# Side-chain recognition between a minibinder and Cas2

The target was Cas2, a CRISPR-associated endoribonuclease from prokaryotic adaptive immunity. Its site combined nonpolar patches on β-strands with polar loops and a helical segment near the C-terminus.

Target sequence: MYVIVVYDVEQARVAKVCKYLRRYLHWVQNSAFEGEITEAQLEKLKSGLKKIVDPDCDSIYIYRLPQERYLHKEVIGQKKANLEQFLD

The 69-residue starting binder had two helices joined by a loop: SRERRERRLRRALNDFFAAFDAFRNVVRRRGGPGARMNSSPSDDPAIRRAKRELIAAYRRFRRADDAVQ

Backbone model:
């Protein structure tokens, strides 16, 4: 499945969140990650993020999309290797 | 065409990312470092405007995603 993550996390924890997200997803910009993962990987991602965040002040939003293939084809014009690889 | 709908989805998604970041930044700037996006509604005009823009961008993203299905 294709997953989008956007977040609002305190500075003290943002580095850990980013490092954990990089295990599963590609950084897109600012506080946004996206990519193709399995249901099992999504459950691991959620479990790990819950251990890092402070539920009183941090927010992480996760969106699931039906077909990731369509999103990858829209990056043809930008030609950054990591963006092309991410969106293919 | 499907290709056109997919390009609209990519643009809408990128607009959503930008609007999310803009709202997060204005909340932190005007409400202080501890302010959060999911706080109670604010009377600050800049925060209210950025929230409306985020909601509109999110709705366009979801509609564009539905159109690809």
């Amino acid at each position: 499945m294709y997953v989008i993550v956007v977040y609002d996390v305190e500075q003290a924890r943002v580095a850990k969140v980013c490092k954990y997200l990089r295990r599963y997803l590609h950084w897109v910009q600012n506080s946004a990650f996206e990519g193709e993962i399995t249901e099992a990987q999504l459950e691991k991602l959620k479990s790990g993020l819950k251990k890092i965040v402070d539920p009183d002040c941090d927010s992480i939003y996760i969106y699931r999309l039906p077909q990731e293939r369509y999103l990858h084809k829209e990056v043809i014009g930008q030609k950054k290797a990591n963006l092309e690889q991410f969106l293919d | 065409s499907r290709e056109r709908r997919e390009r609209r989805l990519r643009r809408a998604l990128n607009d959503f990312f930008a609007a999310f970041d803009a709202f997060r930044n204005v909340v932190r700037r005007r409400g202080g470092p501890g302010a959060r996006m999911n706080s109670s509604p604010s009377d600050d005009p800049a925060i209210r405007r950025a929230k409306r823009e985020l909601i509109a961008a999110y709705r366009r993203f979801r509609r564009a995603d539905d159109a690809v299905q």

All structures and binding changes described here came from a computational model, not from measurement. Each step mutated the baseline, meaning the best design up to that point, and was compared with it. Mutations always refer to the binder.

## Step 1. R7->N and A18->L

The modeled complex suggested that R7->N with A18->L loosened binding. In the first helix, position 7 made no lasting contact as either residue, while leucine at 18 rested against target Q29, which alanine had only grazed. Binder R62 also reached target L71. These added contacts did not explain the decline, and the baseline stood.

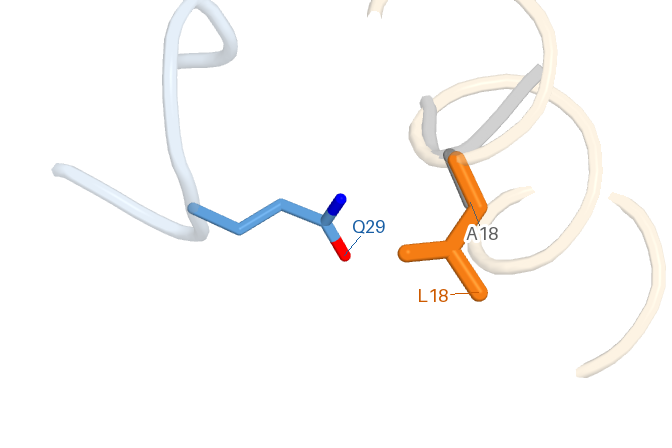
A18->L beside target Q29, with the old side chain gray, the new one orange and target residues blue. In every panel, a dashed line is a polar contact in that particular model; the text counts only contacts that most of the models share.

## Step 2. L9->K and M37->A

In the mutant carrying L9->K and M37->A, predicted binding was diminished. Position 9, in the first helix, stayed clear of the target. In the loop, M37 had lain against target D8 and hydrogen-bonded to it through its own backbone. Alanine kept neither contact, and the binder sat differently, so the long side chain may have steadied the loop. Both mutations were dropped.

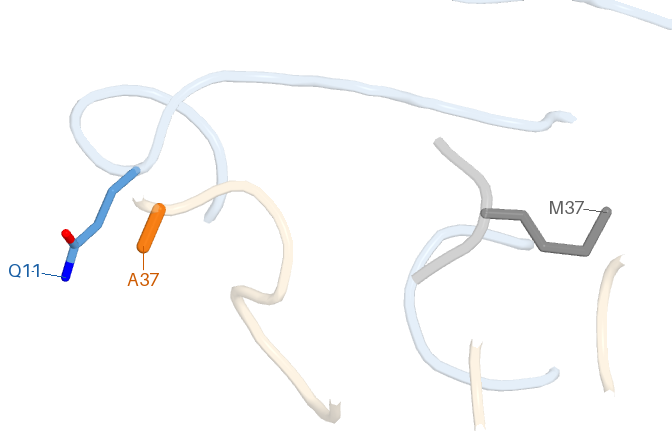
M37->A near target Q11.

## Step 3. D21->S, M37->Q and Y58->N

The binder with D21->S, M37->Q and Y58->N was expected to bind far less avidly than the baseline. No reliable placement emerged. The original residues had met target N30, D8 and Y63, respectively, so both helices and the loop were altered at once, and no single cause could be assigned. The set was discarded.

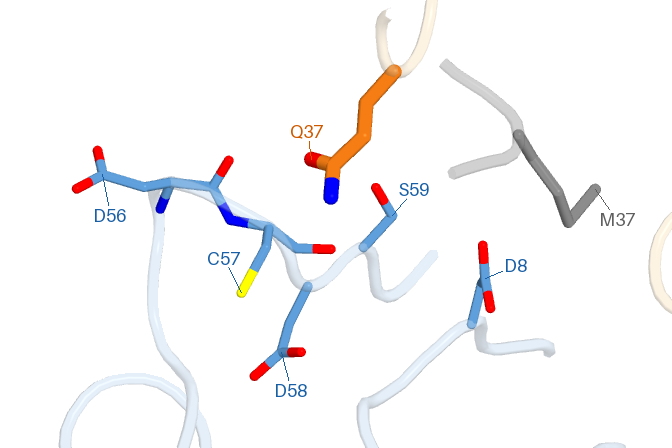
M37->Q with target D8 and residues D56 to S59.

## Step 4. R24->Q and D65->Y

The model indicated that R24->Q with D65->Y strengthened the interface. In the first helix, R24 had simply leaned on target D8, whereas glutamine hydrogen-bonded to target D8, S31 and the Y7 backbone. Its amide, both donor and acceptor, apparently suited this polar spot.

In the second helix, aspartate had met target L65, an awkward neighbor for a charge. Tyrosine covered target L65, Y70 and L71 and bonded to the E68 backbone. Nearby contacts shifted too, with binder R36 trading its salt bridge to target E10 for one to D8. Either mutation could have driven the gain, and the pair entered the baseline.

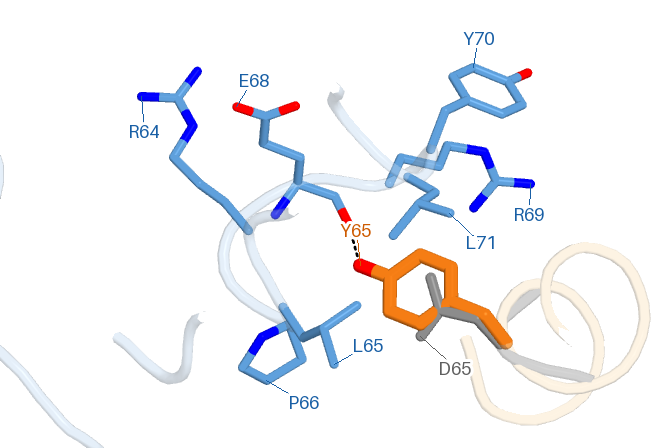
D65->Y among target L65, E68, Y70 and L71.

## Step 5. L13->F, F16->H and F61->K

Binding was modeled for L13->F, F16->H and F61->K, which together hurt it severely. The binder could not be positioned with confidence. L13 had contacted target I4, F16 had covered target V6 and Y63, and F61, in the second helix, had met target I4 and L71. Extra bulk, a polar ring and a charge may each have disturbed this nonpolar face. None was retained.

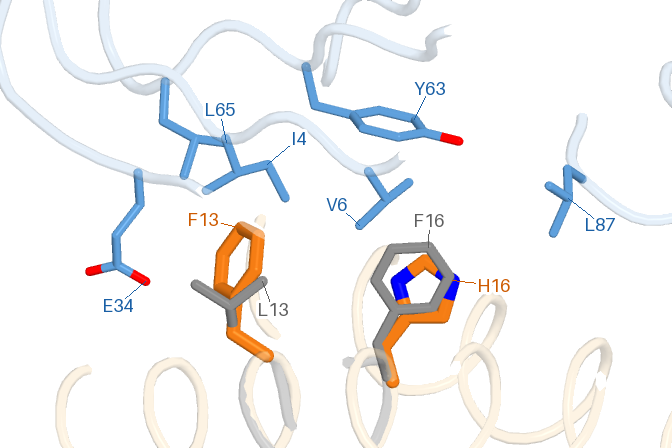
F16->H and L13->F near target I4, V6 and Y63.

## Step 6. N38->H, S42->N and Y58->E

The modeled complex suggested that N38->H, S42->N and Y58->E tightened binding. In the loop, N38 had hydrogen-bonded to target S59 and Q78 and touched L83. Histidine instead bonded to the target's C57 backbone and lay against Q78. Position 42 remained out of contact.

In the second helix, Y58 had met target Y63 and L87. Glutamate gave up L87 but rested against target Y63 and L83, hydrogen-bonded to Y63 and formed a salt bridge with K73. A carboxylate on a short nonpolar stem plausibly matched this mixed surface, though its share of the gain was not isolated. All three mutations joined the baseline.

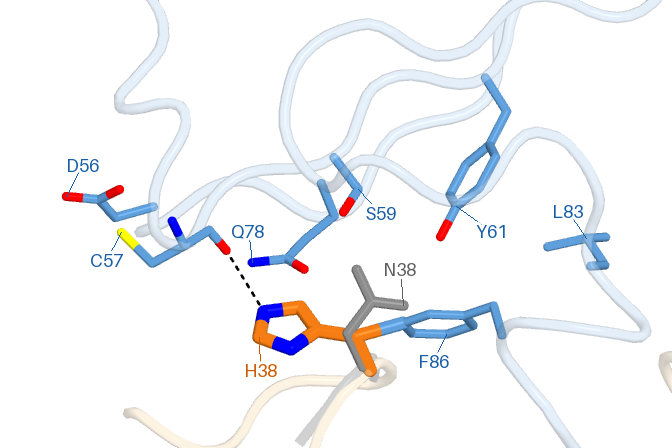
N38->H with target C57, S59, Q78 and L83.

## Step 7. R5->K, G34->R and R52->K

In the mutant carrying R5->K, G34->R and R52->K, predicted binding was essentially preserved. These positions, in the first helix, loop and second helix, had no persistent target partner before or after, which probably explained the tolerance. The baseline was unchanged.

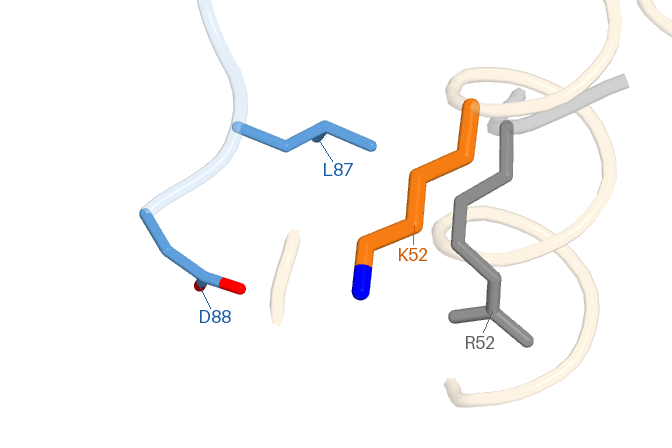
R52->K near target L87 and D88.

## Step 8. F17->Q and Q69->L

The binder with F17->Q and Q69->L was predicted to bind much less avidly, and its placement became uncertain. F17, in the first helix, had spanned target I4, V6, V28, Q29 and A32, while the terminal Q69 only brushed the target loop from P66 to R69. Replacing the aromatic ring with a polar amide was thus the likelier cause. The pair was set aside.

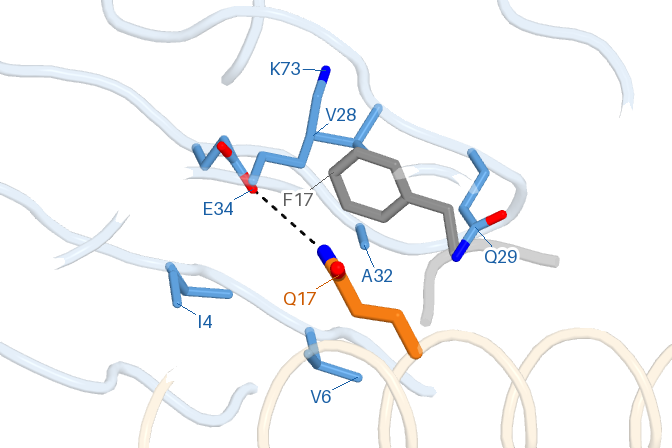
F17->Q facing target I4, V6, V28, Q29 and A32.

## Step 9. R10->K, F17->L and Q69->Y

According to the model, R10->K, F17->L and Q69->Y greatly weakened the interface. Lysine, though still positive, lost the first helix's salt bridge to target E34. Leucine kept the backbone hydrogen bond to target Q29 but none of the ring's packing, suggesting that hydrophobicity alone was insufficient. Y69 settled against target Q67 without making up the difference, and the baseline stayed.

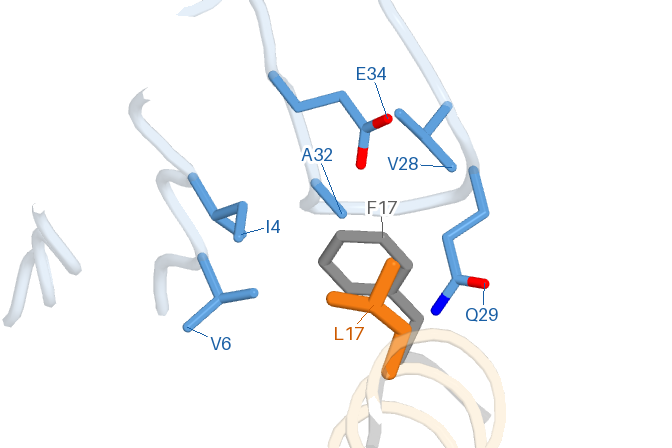
F17->L near target I4, V6, V28 and A32.

## Step 10. F20->W, Q24->K and Q69->I

Binding was computed for F20->W, Q24->K and Q69->I, which hurt it. In the first helix, tryptophan kept phenylalanine's contacts with target V6, Y7 and Y61 and added a hydrogen bond to the Y7 backbone. Lysine still bonded to target S31 but lost glutamine's bonds to Y7 and D8, while I69 made no lasting contact. The thinner network at 24 offered one possible explanation. Nothing was carried forward.

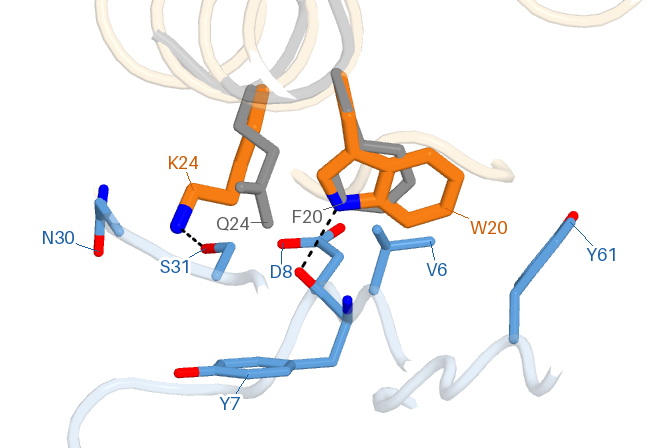
F20->W and Q24->K with target V6, Y7, D8, S31 and Y61.

## Step 11. M37->N, N42->H and L54->T

The modeled complex suggested that M37->N, N42->H and L54->T loosened binding sharply. No dependable arrangement was found. M37 had reached target D8 and F86, and L54, in the second helix, had met target L83, whereas N42 had been free. Shorter, polar side chains at 37 and 54 probably covered the target's nonpolar helix poorly. The baseline was kept.

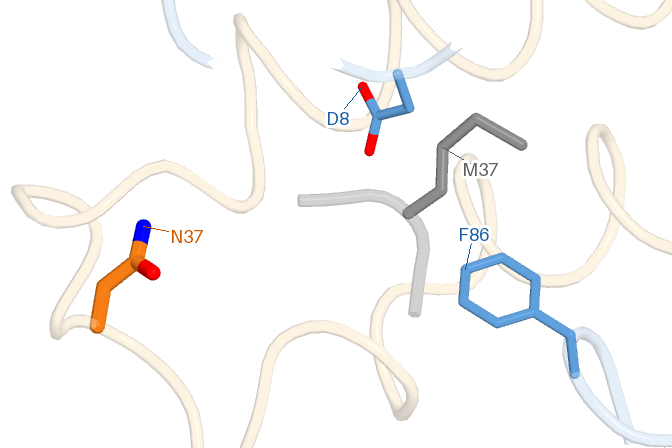
M37->N beside target D8 and F86.

## Step 12. R10->A and F17->I

In the mutant carrying R10->A and F17->I, predicted binding was greatly diminished. Alanine could not pair with target E34. Isoleucine still touched target V28 and Q29 but not I4, V6 or A32, as though its branched shape could not match the ring's reach. As in step 9, the two losses could not be separated. Neither mutation was adopted.

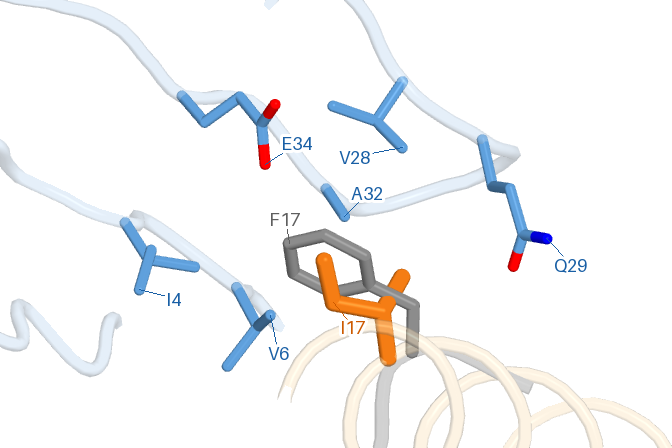
F17->I with target I4, V6, V28, Q29 and A32.

## Step 13. A18->D and G34->R

The binder with A18->D and G34->R was expected to bind about as avidly as the baseline. Aspartate turned a glancing contact with target Q29 into a hydrogen bond, and arginine, at a formerly unengaged loop position, formed a salt bridge with target E10. Such pairs may barely repay the cost of shedding water. The baseline remained.

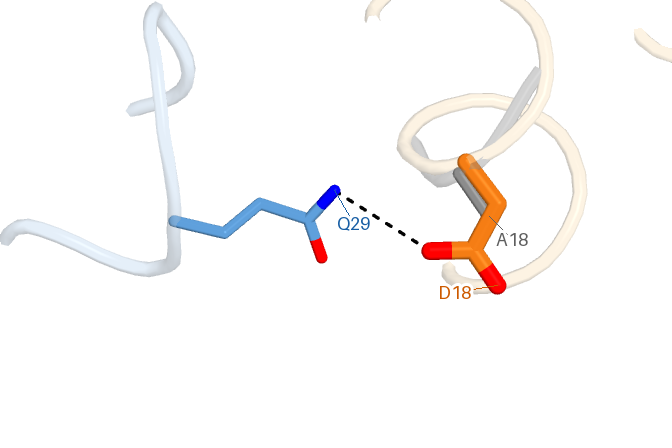
A18->D beside target Q29.

## Step 14. L54->F and E58->K

The model indicated that L54->F with E58->K markedly weakened the interface. Phenylalanine kept the contact with target L83 and added L87. Lysine lost glutamate's bonds to target Y63 and K73 and turned toward F86 and L87, while binder F16 lost touch with target V6. Repulsion from target K73 was a plausible cause, though the larger ring may have contributed. Both were discarded.

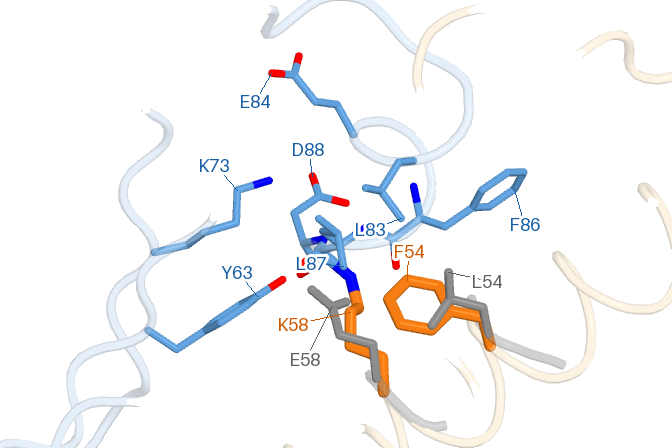
E58->K and L54->F with target Y63, K73, L83, F86 and L87.

## Step 15. R10->H, F16->Q and Q24->K

Binding was modeled for R10->H, F16->Q and Q24->K, which hurt it badly. The binder had no well-defined position. These first-helix mutations replaced the partner of target E34, the ring over target V6, Y63 and L83, and the amide beside target D8. Any of them could have mattered, and the baseline held.

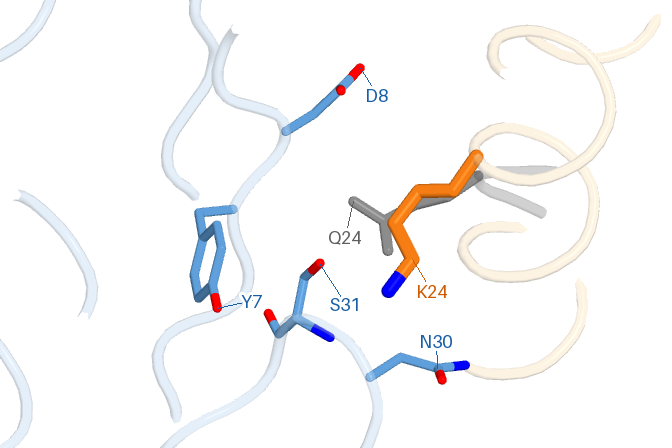
Q24->K near target Y7, D8, N30 and S31.

## Step 16. R10->T, L13->F and E58->Q

The modeled complex suggested that R10->T, L13->F and E58->Q loosened binding considerably. The placement was unreliable. Neutral residues at 10 and 58 could not form the salt bridges to target E34 and K73, and phenylalanine may have crowded target I4. These mutations were not kept.

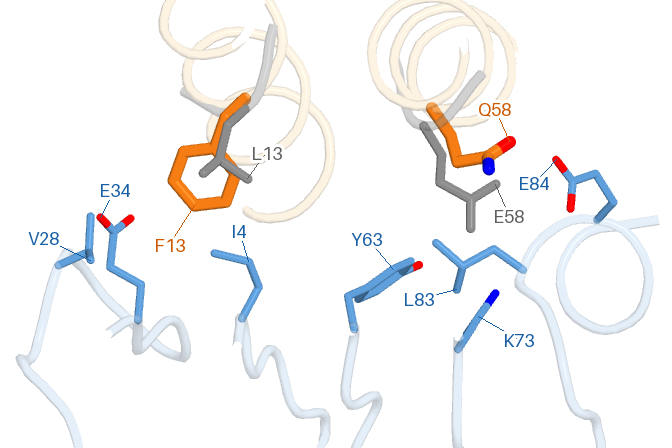
E58->Q and L13->F near target I4, Y63, K73 and L83.

## What the predictions favored

The best design came from step 6 and carried R24->Q, N38->H, S42->N, Y58->E and D65->Y. It was predicted to bind better than the starting binder, with a confidently modeled interface.

Final sequence: SRERRERRLRRALNDFFAAFDAFQNVVRRRGGPGARMHSSPNDDPAIRRAKRELIAAERRFRRAYDAVQ

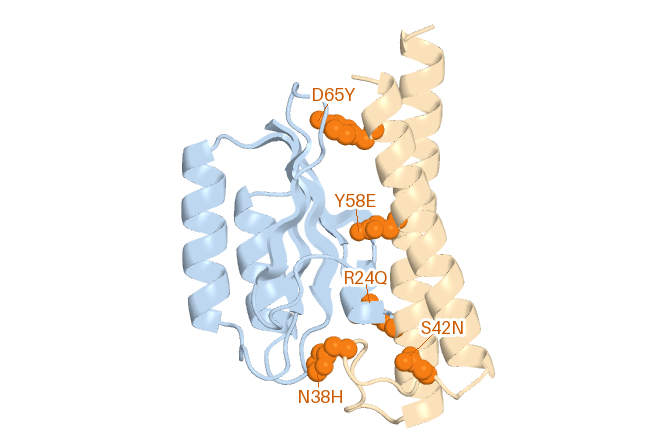
The final complex, with the target pale blue, the binder pale orange and side chains that differ from the start as orange spheres.

Because mutations came in groups, the preferences at individual positions remained inferences. The predictions favored a nonpolar core, with binder L13, F16, F17 and F20 over the target strand bearing I4 and V6, and aromatic F61 and Y65 over target L65 and L71. Binder M37 and L54 supplied nonpolar partners for target F86 and L83.

Around that core, they favored well-matched polar groups: arginine at 10 for target E34, glutamine at 24 for target Y7, D8 and S31, histidine at 38 for the target's C57 backbone, and glutamate at 58 for target Y63 and K73. Extra polar contacts at 18 and 34 brought no clear benefit. The changes to avoid, on this evidence, were replacing the ring at 17 or the arginine at 10, enlarging 13, making 16 or 61 polar, putting a smaller or polar residue at 37, and placing lysine at 24 or 58.